Reading a Nanobody Interface on UPF0235 Protein GW756_03580

The target in these notes is UPF0235 protein GW756_03580, from Bacteria. The surface covered by the binder, a nanobody, combines strands, part of a helix and nearby loops. It is rich in acidic side chains, with some basic ones among them and a short nonpolar stretch. Nothing here was measured in a laboratory: the structures are computed models, and each effect was called from a structure prediction model's own scoring of the interface.

Target sequence: MEFLASLKAQLKSKKDLKLKVKVTPSAPRSEIFDQLADGTLKVRLQAPPENGKANKALLKLLQKEFNAEAEIISGETSSKKQIRLDSREEP

Starting binder sequence: QVQLQESGGGLVQAGGSLRLSCAASGSTISNYITGWYRQAPGKEREFVAGIARDGDTYYADSVKGRFTISRDNAKNTVYLQMNSLKPEDTAVYYCAVRPAPSRYGFPRRARRYGYWGQGTQVTVSS

Folding the sequences together gives this model.
């Protein structure tokens, strides 16, 4: 997916990156599967929505995909979230 | 404004244990992400361990299985239990905190942290 390669290049250059995501929980597998016209990533998560399980699964997926630290900066209880990716860069 | 004081450092033989404390004042520690960092002479400060607001813990590969981070909200204190210490663990250990925008996530890069303790020396002899 070309949009992922572009985002990875931006993260490498800027060392951090804010993303908008729209999450669908309780899916058969966890994956980033599309990008909306406004840049929002569409994400499916295998995890159920309750008790932070979807949130933790989202962060695990993003950290693996981008090789970065991730945190939810808004939308903790919403399907639409803002995420900060932060480089793990060593000096 | 939050203030941090580390304690529990000292001299210990290889294979030994120490417990570091990071006592917070001026704010409630559970509203922060807390990390432990260390700096040996001639080296850059490196991440050791962290605890997110939701209680999830994070470790550098070099300490995983030997060190345990924990938080006691009643005492407003974060701990680092260090077991099976090695000479390469010798460093000044710092605790650091930042406010978290949500309960989920832990950025490990030190530049994300605005509040730091003064540090406590840990020396592990062979």
């Amino acid at each position: 997916m070309e949009f992922l390669a572009s985002l990875k290049a931006q993260l490498k250059s800027k060392k951090d990156l804010k993303l908008k995501v729209k999450v669908t929980p309780s899916a058969p597998r966890s994956e980033i599967f599309d990008q909306l016209a406004d840049g929002t990533l569409k994400v499916r998560l295998q995890a159920p929505p309750e008790n932070g399980k979807a949130n933790k699964a989202l962060l695990k997926l993003l950290q693996k995909e981008f090789n970065a630290e991730a945190e939810i900066i808004s939308g903790e209880t919403s399907s639409k979230k803002q995420i900060r990716l932060d480089s793990r860069e060593e000096p | 404004q939050v203030q941090l004081q580390e304690s529990g450092g000292g001299l210990v033989q290889a294979g030994g244990s120490l417990r570091l404390s990071c006592a917070a004042s001026g704010s409630t520690i559970s509203n922060y992400i807390t990390g432990w960092y260390r700096q040996a002479p001639g080296k850059e400060r490196e991440f050791v361990a962290g605890i997110a607001r939701d209680g999830d813990t994070y470790y550098a590969d070099s300490v995983k299985g030997r060190f345990t981070i924990s938080r006691d909200n009643a005492k407003n204190t974060v701990y680092l239990q260090m077991n099976s210490l090695k000479p390469e663990d010798t460093a000044v250990y710092y605790c650091a905190v930042r406010p978290a925008p949500s309960r989920y996530g832990f950025p490990r890069r030190a530049r994300r942290y605005g509040y730091w303790g003064q540090g406590t020396q840990v020396t592990v002899s062979s």

Most of the starting contacts came from the binder's CDR3. Binder Y104 lay against target G52, N55, K56, I72 and E76, and its backbone hydrogen-bonded with that of I72. Binder R98, R108, R109 and R112 formed salt bridges with target E71, E69, D86 and the D16/D86 pair, respectively. From CDR2, binder D54 and D56 paired with target K56. Each trial below edited the best design so far, called the baseline.

Trial 1 was R108->W. Binder R108 packed on target E69 and formed a salt bridge with it, while sitting near the like charge of target R88. With the starting design as the baseline, R108->W lowered predicted affinity for the target. W108 kept only a backbone hydrogen bond to E69. The likely reason is that tryptophan has no charge to pair with the glutamate. The baseline was unchanged.

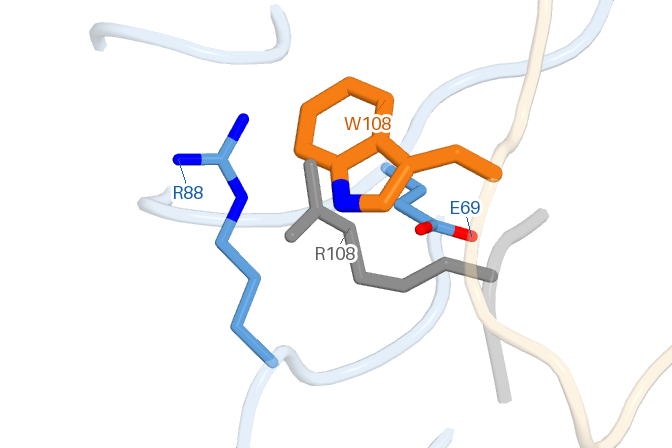
Close-up of R108->W with target E69 and R88; old side chain gray, new one orange, target residues blue. Here and below, any dashes link polar atoms that lie close in one sampled model; the description keeps to bonds found in a majority of the models.

Trial 2 was R108->L + R112->Y. R108 had its salt bridge with target E69, and R112 had salt bridges with D16 and D86. Computed for R108->L + R112->Y: weaker binding to the target. L108 still packed on E69, and Y112 hydrogen-bonded to D86 but lost D16. Losing two positive charges beside acidic residues probably hurt, though the edits cannot be separated. The baseline stayed put.

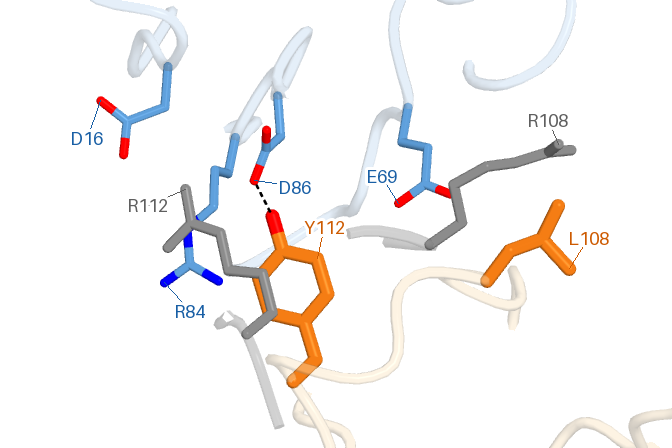
Close-up of R108->L and R112->Y with target D16, E69, R84 and D86.

Trial 3 was S102->K + R103->F. The side chain of S102 hydrogen-bonded to the backbone of target I72, and R103 formed a salt bridge with E76. As for S102->K + R103->F, the binder was predicted to end up binding far worse. The model placed the variant too uncertainly to read new contacts, so the cause stays open. The edits were dropped.

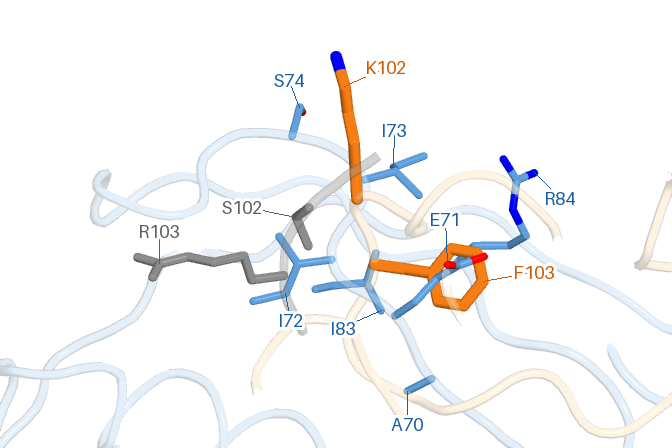
Close-up of S102->K and R103->F, laid onto the earlier design's pose, with target residues including E71, I72 and I73.

Trial 4 was S102->G + Y104->D. It changed the same serine along with Y104, the tyrosine resting on the helix and I72. The S102->G + Y104->D variant's predicted grip on the target was far looser than before. No trustworthy placement came out. One plausible factor is that the pair removed both a hydroxyl and a large aromatic ring. The baseline held.

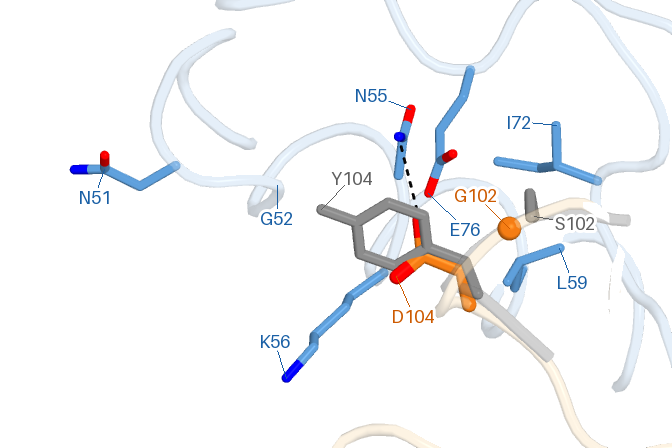
Close-up of S102->G and Y104->D with target residues including N55, K56, I72 and E76.

Trial 5 was Y104->N + G105->L. Y104 had its broad contact, while G105 only grazed target L59, A70 and E71. In the model, Y104->N + G105->L rendered the binder far less sticky toward the target. The new pose was again unreliable. Asparagine offers much less surface than tyrosine, but the added leucine could equally be to blame. Neither edit was kept.

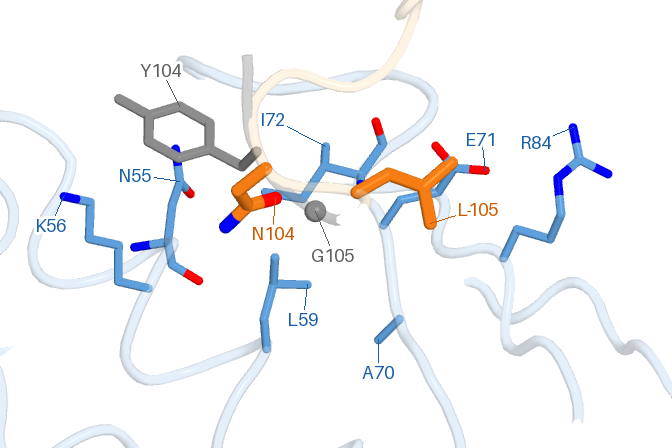
Close-up of Y104->N and G105->L, laid onto the earlier design's pose, with target residues including N55, K56, A70 and I72.

Trial 6 was Y104->F + R109->D. The first edit removed only a hydroxyl from Y104. The second reversed the charge of R109, which bridged to target D86 and hydrogen-bonded to the backbone of K15 and S87. The complex between the target and the Y104->F + R109->D variant was predicted to bind far less tightly than the baseline. Its contacts could not be read with confidence. An aspartate near target D86 would be expected to repel it, but the pair does not isolate that effect. The baseline remained the starting design.

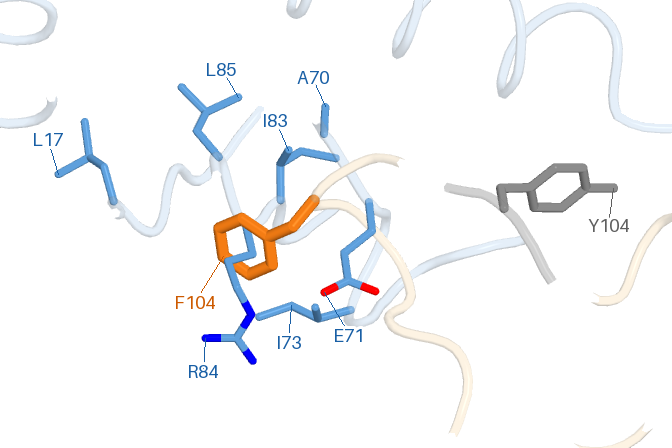
Close-up of Y104->F, laid onto the earlier design's pose, with target residues including A70, E71, I73 and R84.

Trial 7 was S102->T. S102 hydrogen-bonded to the backbone of target I72 and packed on I72 and E76. Against the baseline, S102->T raised predicted affinity for the target. T102 kept those contacts and added I73, while F106 gained a backbone-to-backbone hydrogen bond with A70. Threonine's extra methyl group probably helped by covering more nonpolar surface. S102->T was carried forward into the new baseline.

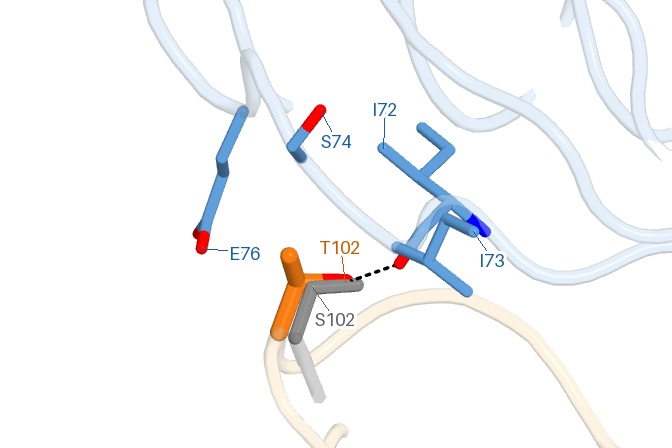
Close-up of S102->T with target I72, I73, S74 and E76.

Trial 8 was R109->I + R112->S. In the new baseline, R109 formed a salt bridge with target E90 and hydrogen-bonded to the backbone of S87 and E89, while R112 bridged to D16 and D86. Computed for R109->I + R112->S: weaker binding to the target. I109 packed on E69 and D86, S112 made no lasting contact, and the neighboring R108 lost its salt bridge with E69. The loss of positive charge is the likely reason, shared between the two edits. They were set aside.

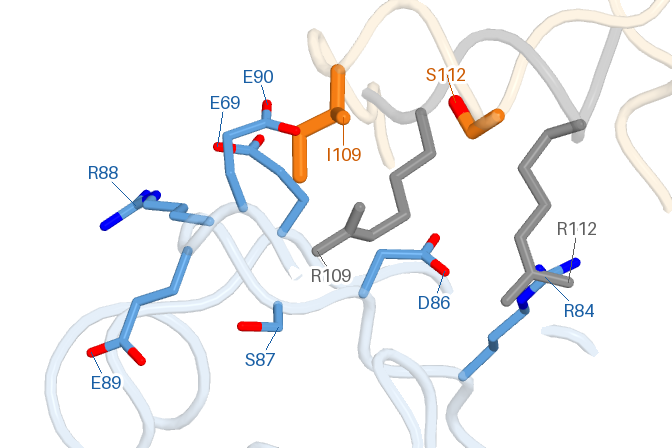
Close-up of R109->I and R112->S with target residues including E69, D86, S87 and E90.

Trial 9 was P101->E + R108->K. P101 packed on target I73, and R108 held its salt bridge with E69. As for P101->E + R108->K, the binder was predicted to end up binding much worse. E101 still packed on I73 and bridged to R84, but it sat near the like charge of E71. K108 touched E69 without a salt bridge. Repulsion at E71 may have contributed, but the edits came together. The baseline did not move.

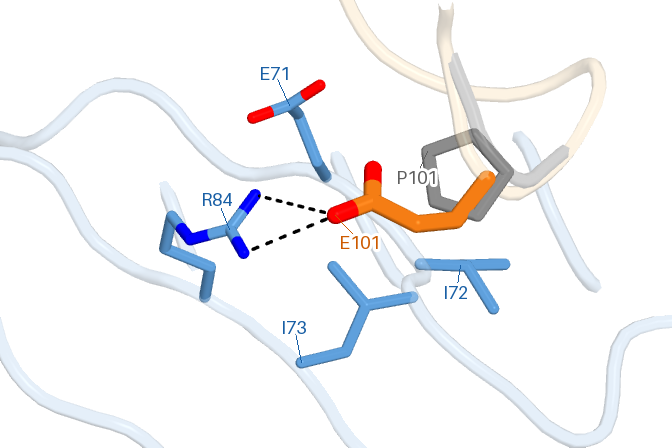
Close-up of P101->E with target E71, I72, I73 and R84.

Trial 10 was P107->F. P107 made only slight contact with target E71 and D86. The P107->F variant's predicted grip on the target was tighter than before. F107 packed across E69, A70, E71, R84, L85 and D86, and R108 gained a backbone hydrogen bond to E69. The larger side chain probably helped by covering more of the surface. P107->F joined S102->T in the baseline.

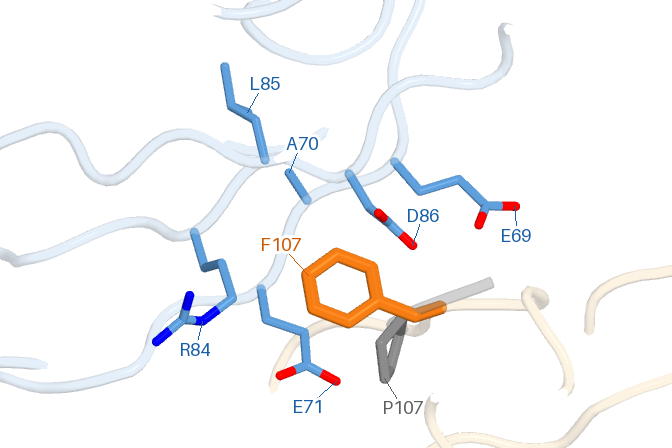
Close-up of P107->F with target E69, A70, E71, R84, L85 and D86.

Trial 11 was F106->I. F106 shared a backbone-to-backbone hydrogen bond with target A70. In the model, F106->I rendered the binder far less sticky toward the target. I106 only brushed E69 and A70, and the hydrogen bond was gone. That loss may matter, but the contacts do not fully explain so large a drop. F106 was retained.

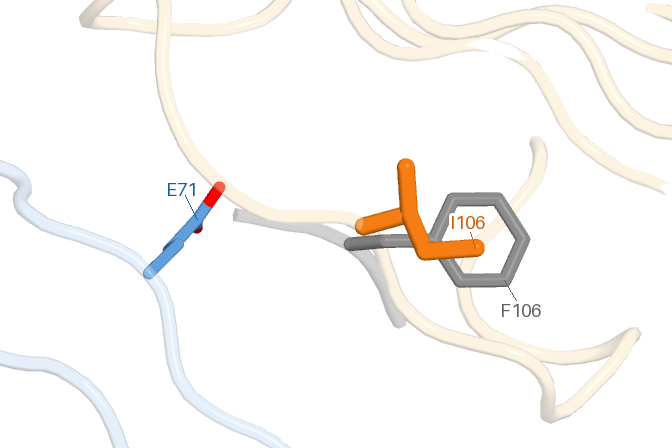
Close-up of F106->I with target E71.

Trial 12 was T102->Y. T102 hydrogen-bonded to the backbone of target I72 and packed on I72, I73 and E76. The complex between the target and the T102->Y variant was predicted to bind far less tightly than the baseline. Y102 packed on I73, S74 and E76 but lost the hydrogen bond, and Y104 lost its own backbone bond with I72. Tyrosine was probably too bulky for this spot. T102 stayed.

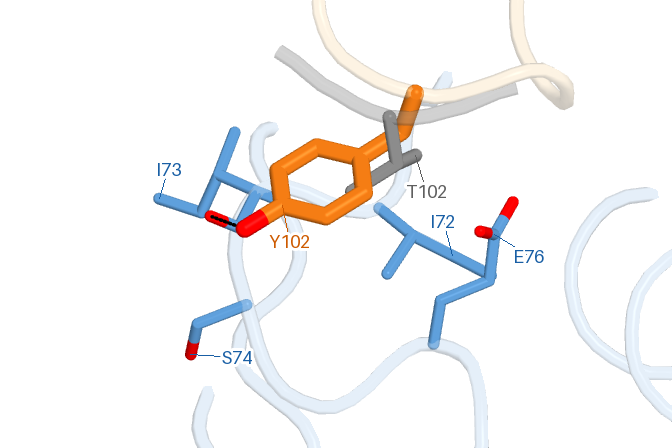
Close-up of T102->Y with target I72, I73, S74 and E76.

Trial 13 was R109->W. R109 formed a salt bridge with target D86 and hydrogen-bonded to the backbone of S87. Against the baseline, R109->W kept predicted affinity for the target about level. W109 kept the bond to S87 and packed on E69, D86, S87 and R88. Wide aromatic contact may have made up for the lost charge. The edit was not adopted.

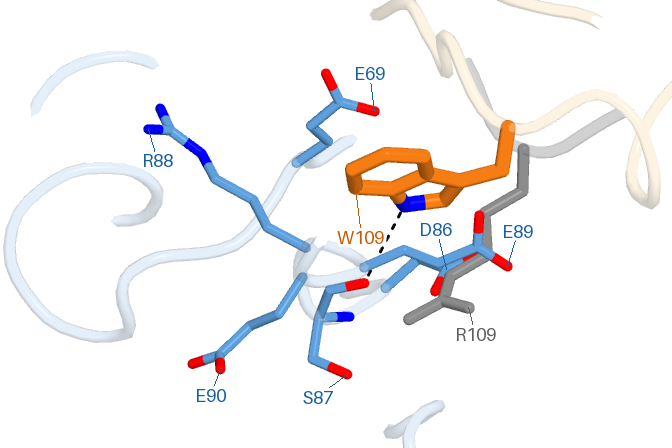
Close-up of R109->W with target residues including E69, D86, S87 and R88.

Trial 14 was Y104->W + R108->E. Y104 spanned the helix and I72, and R108 bridged to target E69. Computed for Y104->W + R108->E: much weaker binding to the target. The model settled on no dependable pose. Placing a glutamate near target E69 should be unfavorable, but the tryptophan may also have contributed. The baseline was kept.

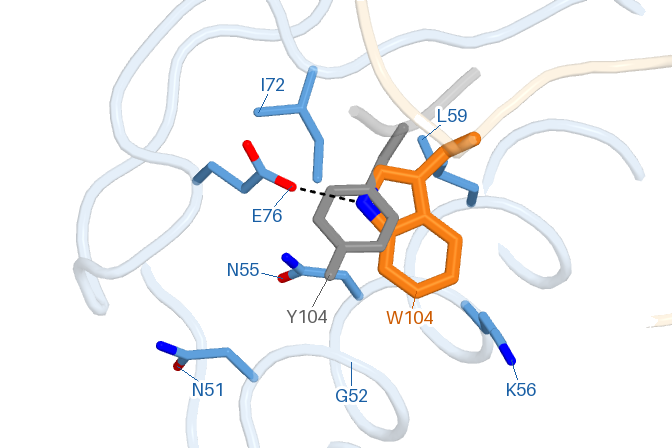
Close-up of Y104->W with target residues including G52, N55, K56, I72 and E76.

Trial 15 was F107->Q. F107 packed broadly from target E69 to E71 and from R84 to D86. As for F107->Q, the binder was predicted to end up binding about as well as before. Q107 packed on E71 and D86, and its side chain hydrogen-bonded to the backbone of R84. That polar contact may have offset the smaller packing area. F107 remained in the baseline.

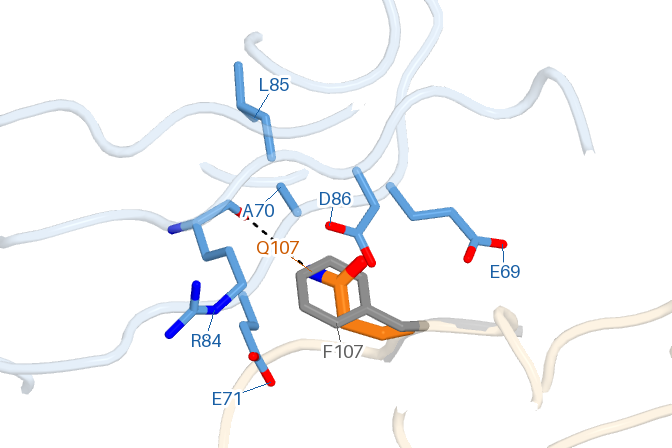
Close-up of F107->Q with target E69, A70, E71, R84, L85 and D86.

Trial 16 was F107->Y + R108->Q. It changed the same phenylalanine together with R108, which had its salt bridge with target E69. The F107->Y + R108->Q variant's predicted grip on the target was looser than before. Y107 packed on E69, E71 and D86, and Q108 kept only a backbone hydrogen bond to E69. The missing charge at 108 is a likely contributor, though the pair leaves this unproven. Both edits were left out.

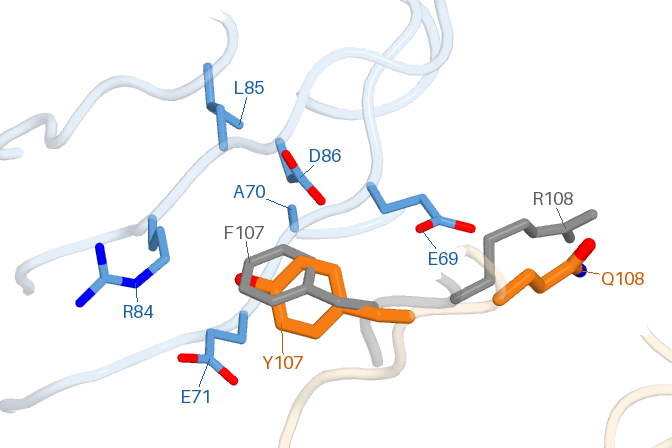
Close-up of F107->Y and R108->Q with target E69, A70, E71, R84, L85 and D86.

Trial 17 was Y104->L. Y104 lay on target G52, N55, K56, I72 and E76 and shared a backbone hydrogen bond with I72. In the model, Y104->L rendered the binder far less sticky toward the target. L104 reached only N55 and K56, and D56 lost its salt bridge with K56. Leucine is smaller and lacks the aromatic ring, which probably explains the lost coverage. Y104 was kept.

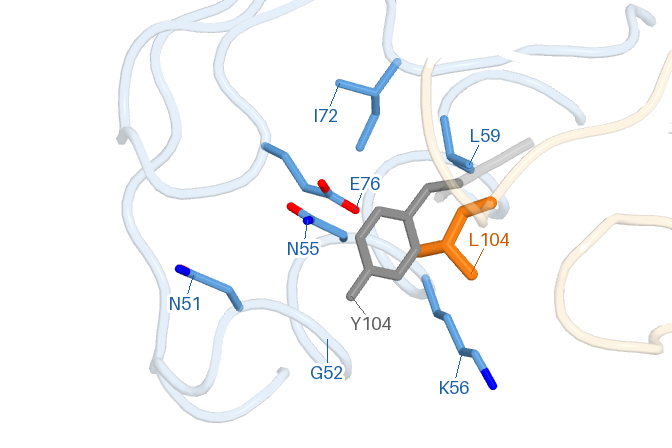
Close-up of Y104->L with target residues including G52, N55, K56, I72 and E76.

Trial 18 was I33->V + A110->V. I33, in CDR1, barely met target E71, and A110 had no lasting contact. The complex between the target and the I33->V + A110->V variant was predicted to bind more tightly than the baseline. V33 made no steady contact, while V110 gained a backbone hydrogen bond to E90. That bond may have helped, but the contacts do not settle how the two edits share the gain. Both were carried forward.

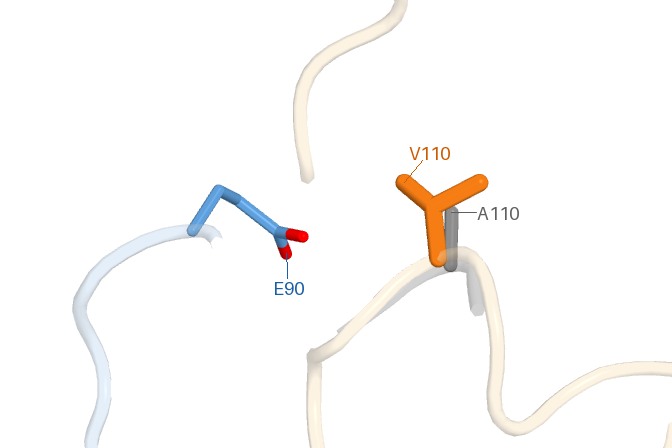
Close-up of A110->V with target E90.

The best design overall therefore carried I33->V, S102->T, P107->F and A110->V, and was predicted to bind far better than the starting one.

Final binder sequence: QVQLQESGGGLVQAGGSLRLSCAASGSTISNYVTGWYRQAPGKEREFVAGIARDGDTYYADSVKGRFTISRDNAKNTVYLQMNSLKPEDTAVYYCAVRPAPTRYGFFRRVRRYGYWGQGTQVTVSS

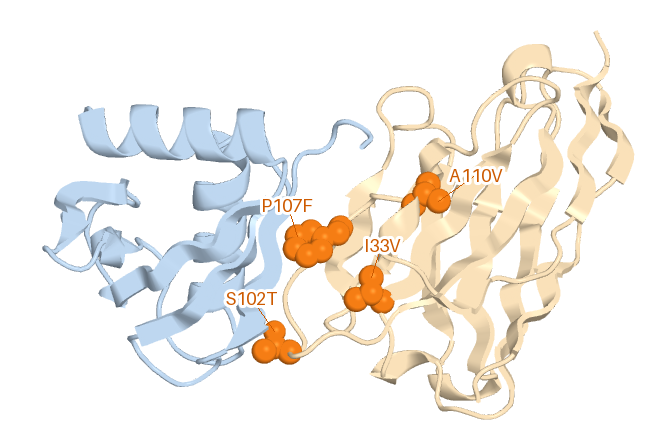
The whole final complex, target pale blue and binder pale orange, with the side chains that differ from the start as orange spheres.

For this target, the predictions favor a CDR3 that keeps tyrosine at 104, against the helix and I72. Leucine alone was far worse there, and every other replacement also failed, though always with a partner edit. Position 102 favors a small side chain with a hydroxyl, threonine over serine, that can bond to the backbone of I72; tyrosine was too much. Position 106 favors phenylalanine over isoleucine, for reasons only partly visible.

Facing the acidic residues, arginine is favored at 108, beside E69: tryptophan alone was worse, and the paired replacements fared no better. Arginine at 112, near D16 and D86, looks useful too, but was only tested in pairs. Position 109 is more tolerant, accepting arginine or tryptophan, while aspartate and isoleucine appeared only in losing pairs. Position 107 favors a side chain with more reach than proline, and phenylalanine and glutamine scored about equally. R98 opposite E71, and D54 and D56 opposite K56, fit the same charge logic but were never edited. The main things to avoid are acidic side chains facing E69, E71 or D86, bulk at 102 and loss of the ring at 104; of these, the warning about acidic side chains rests on paired edits alone.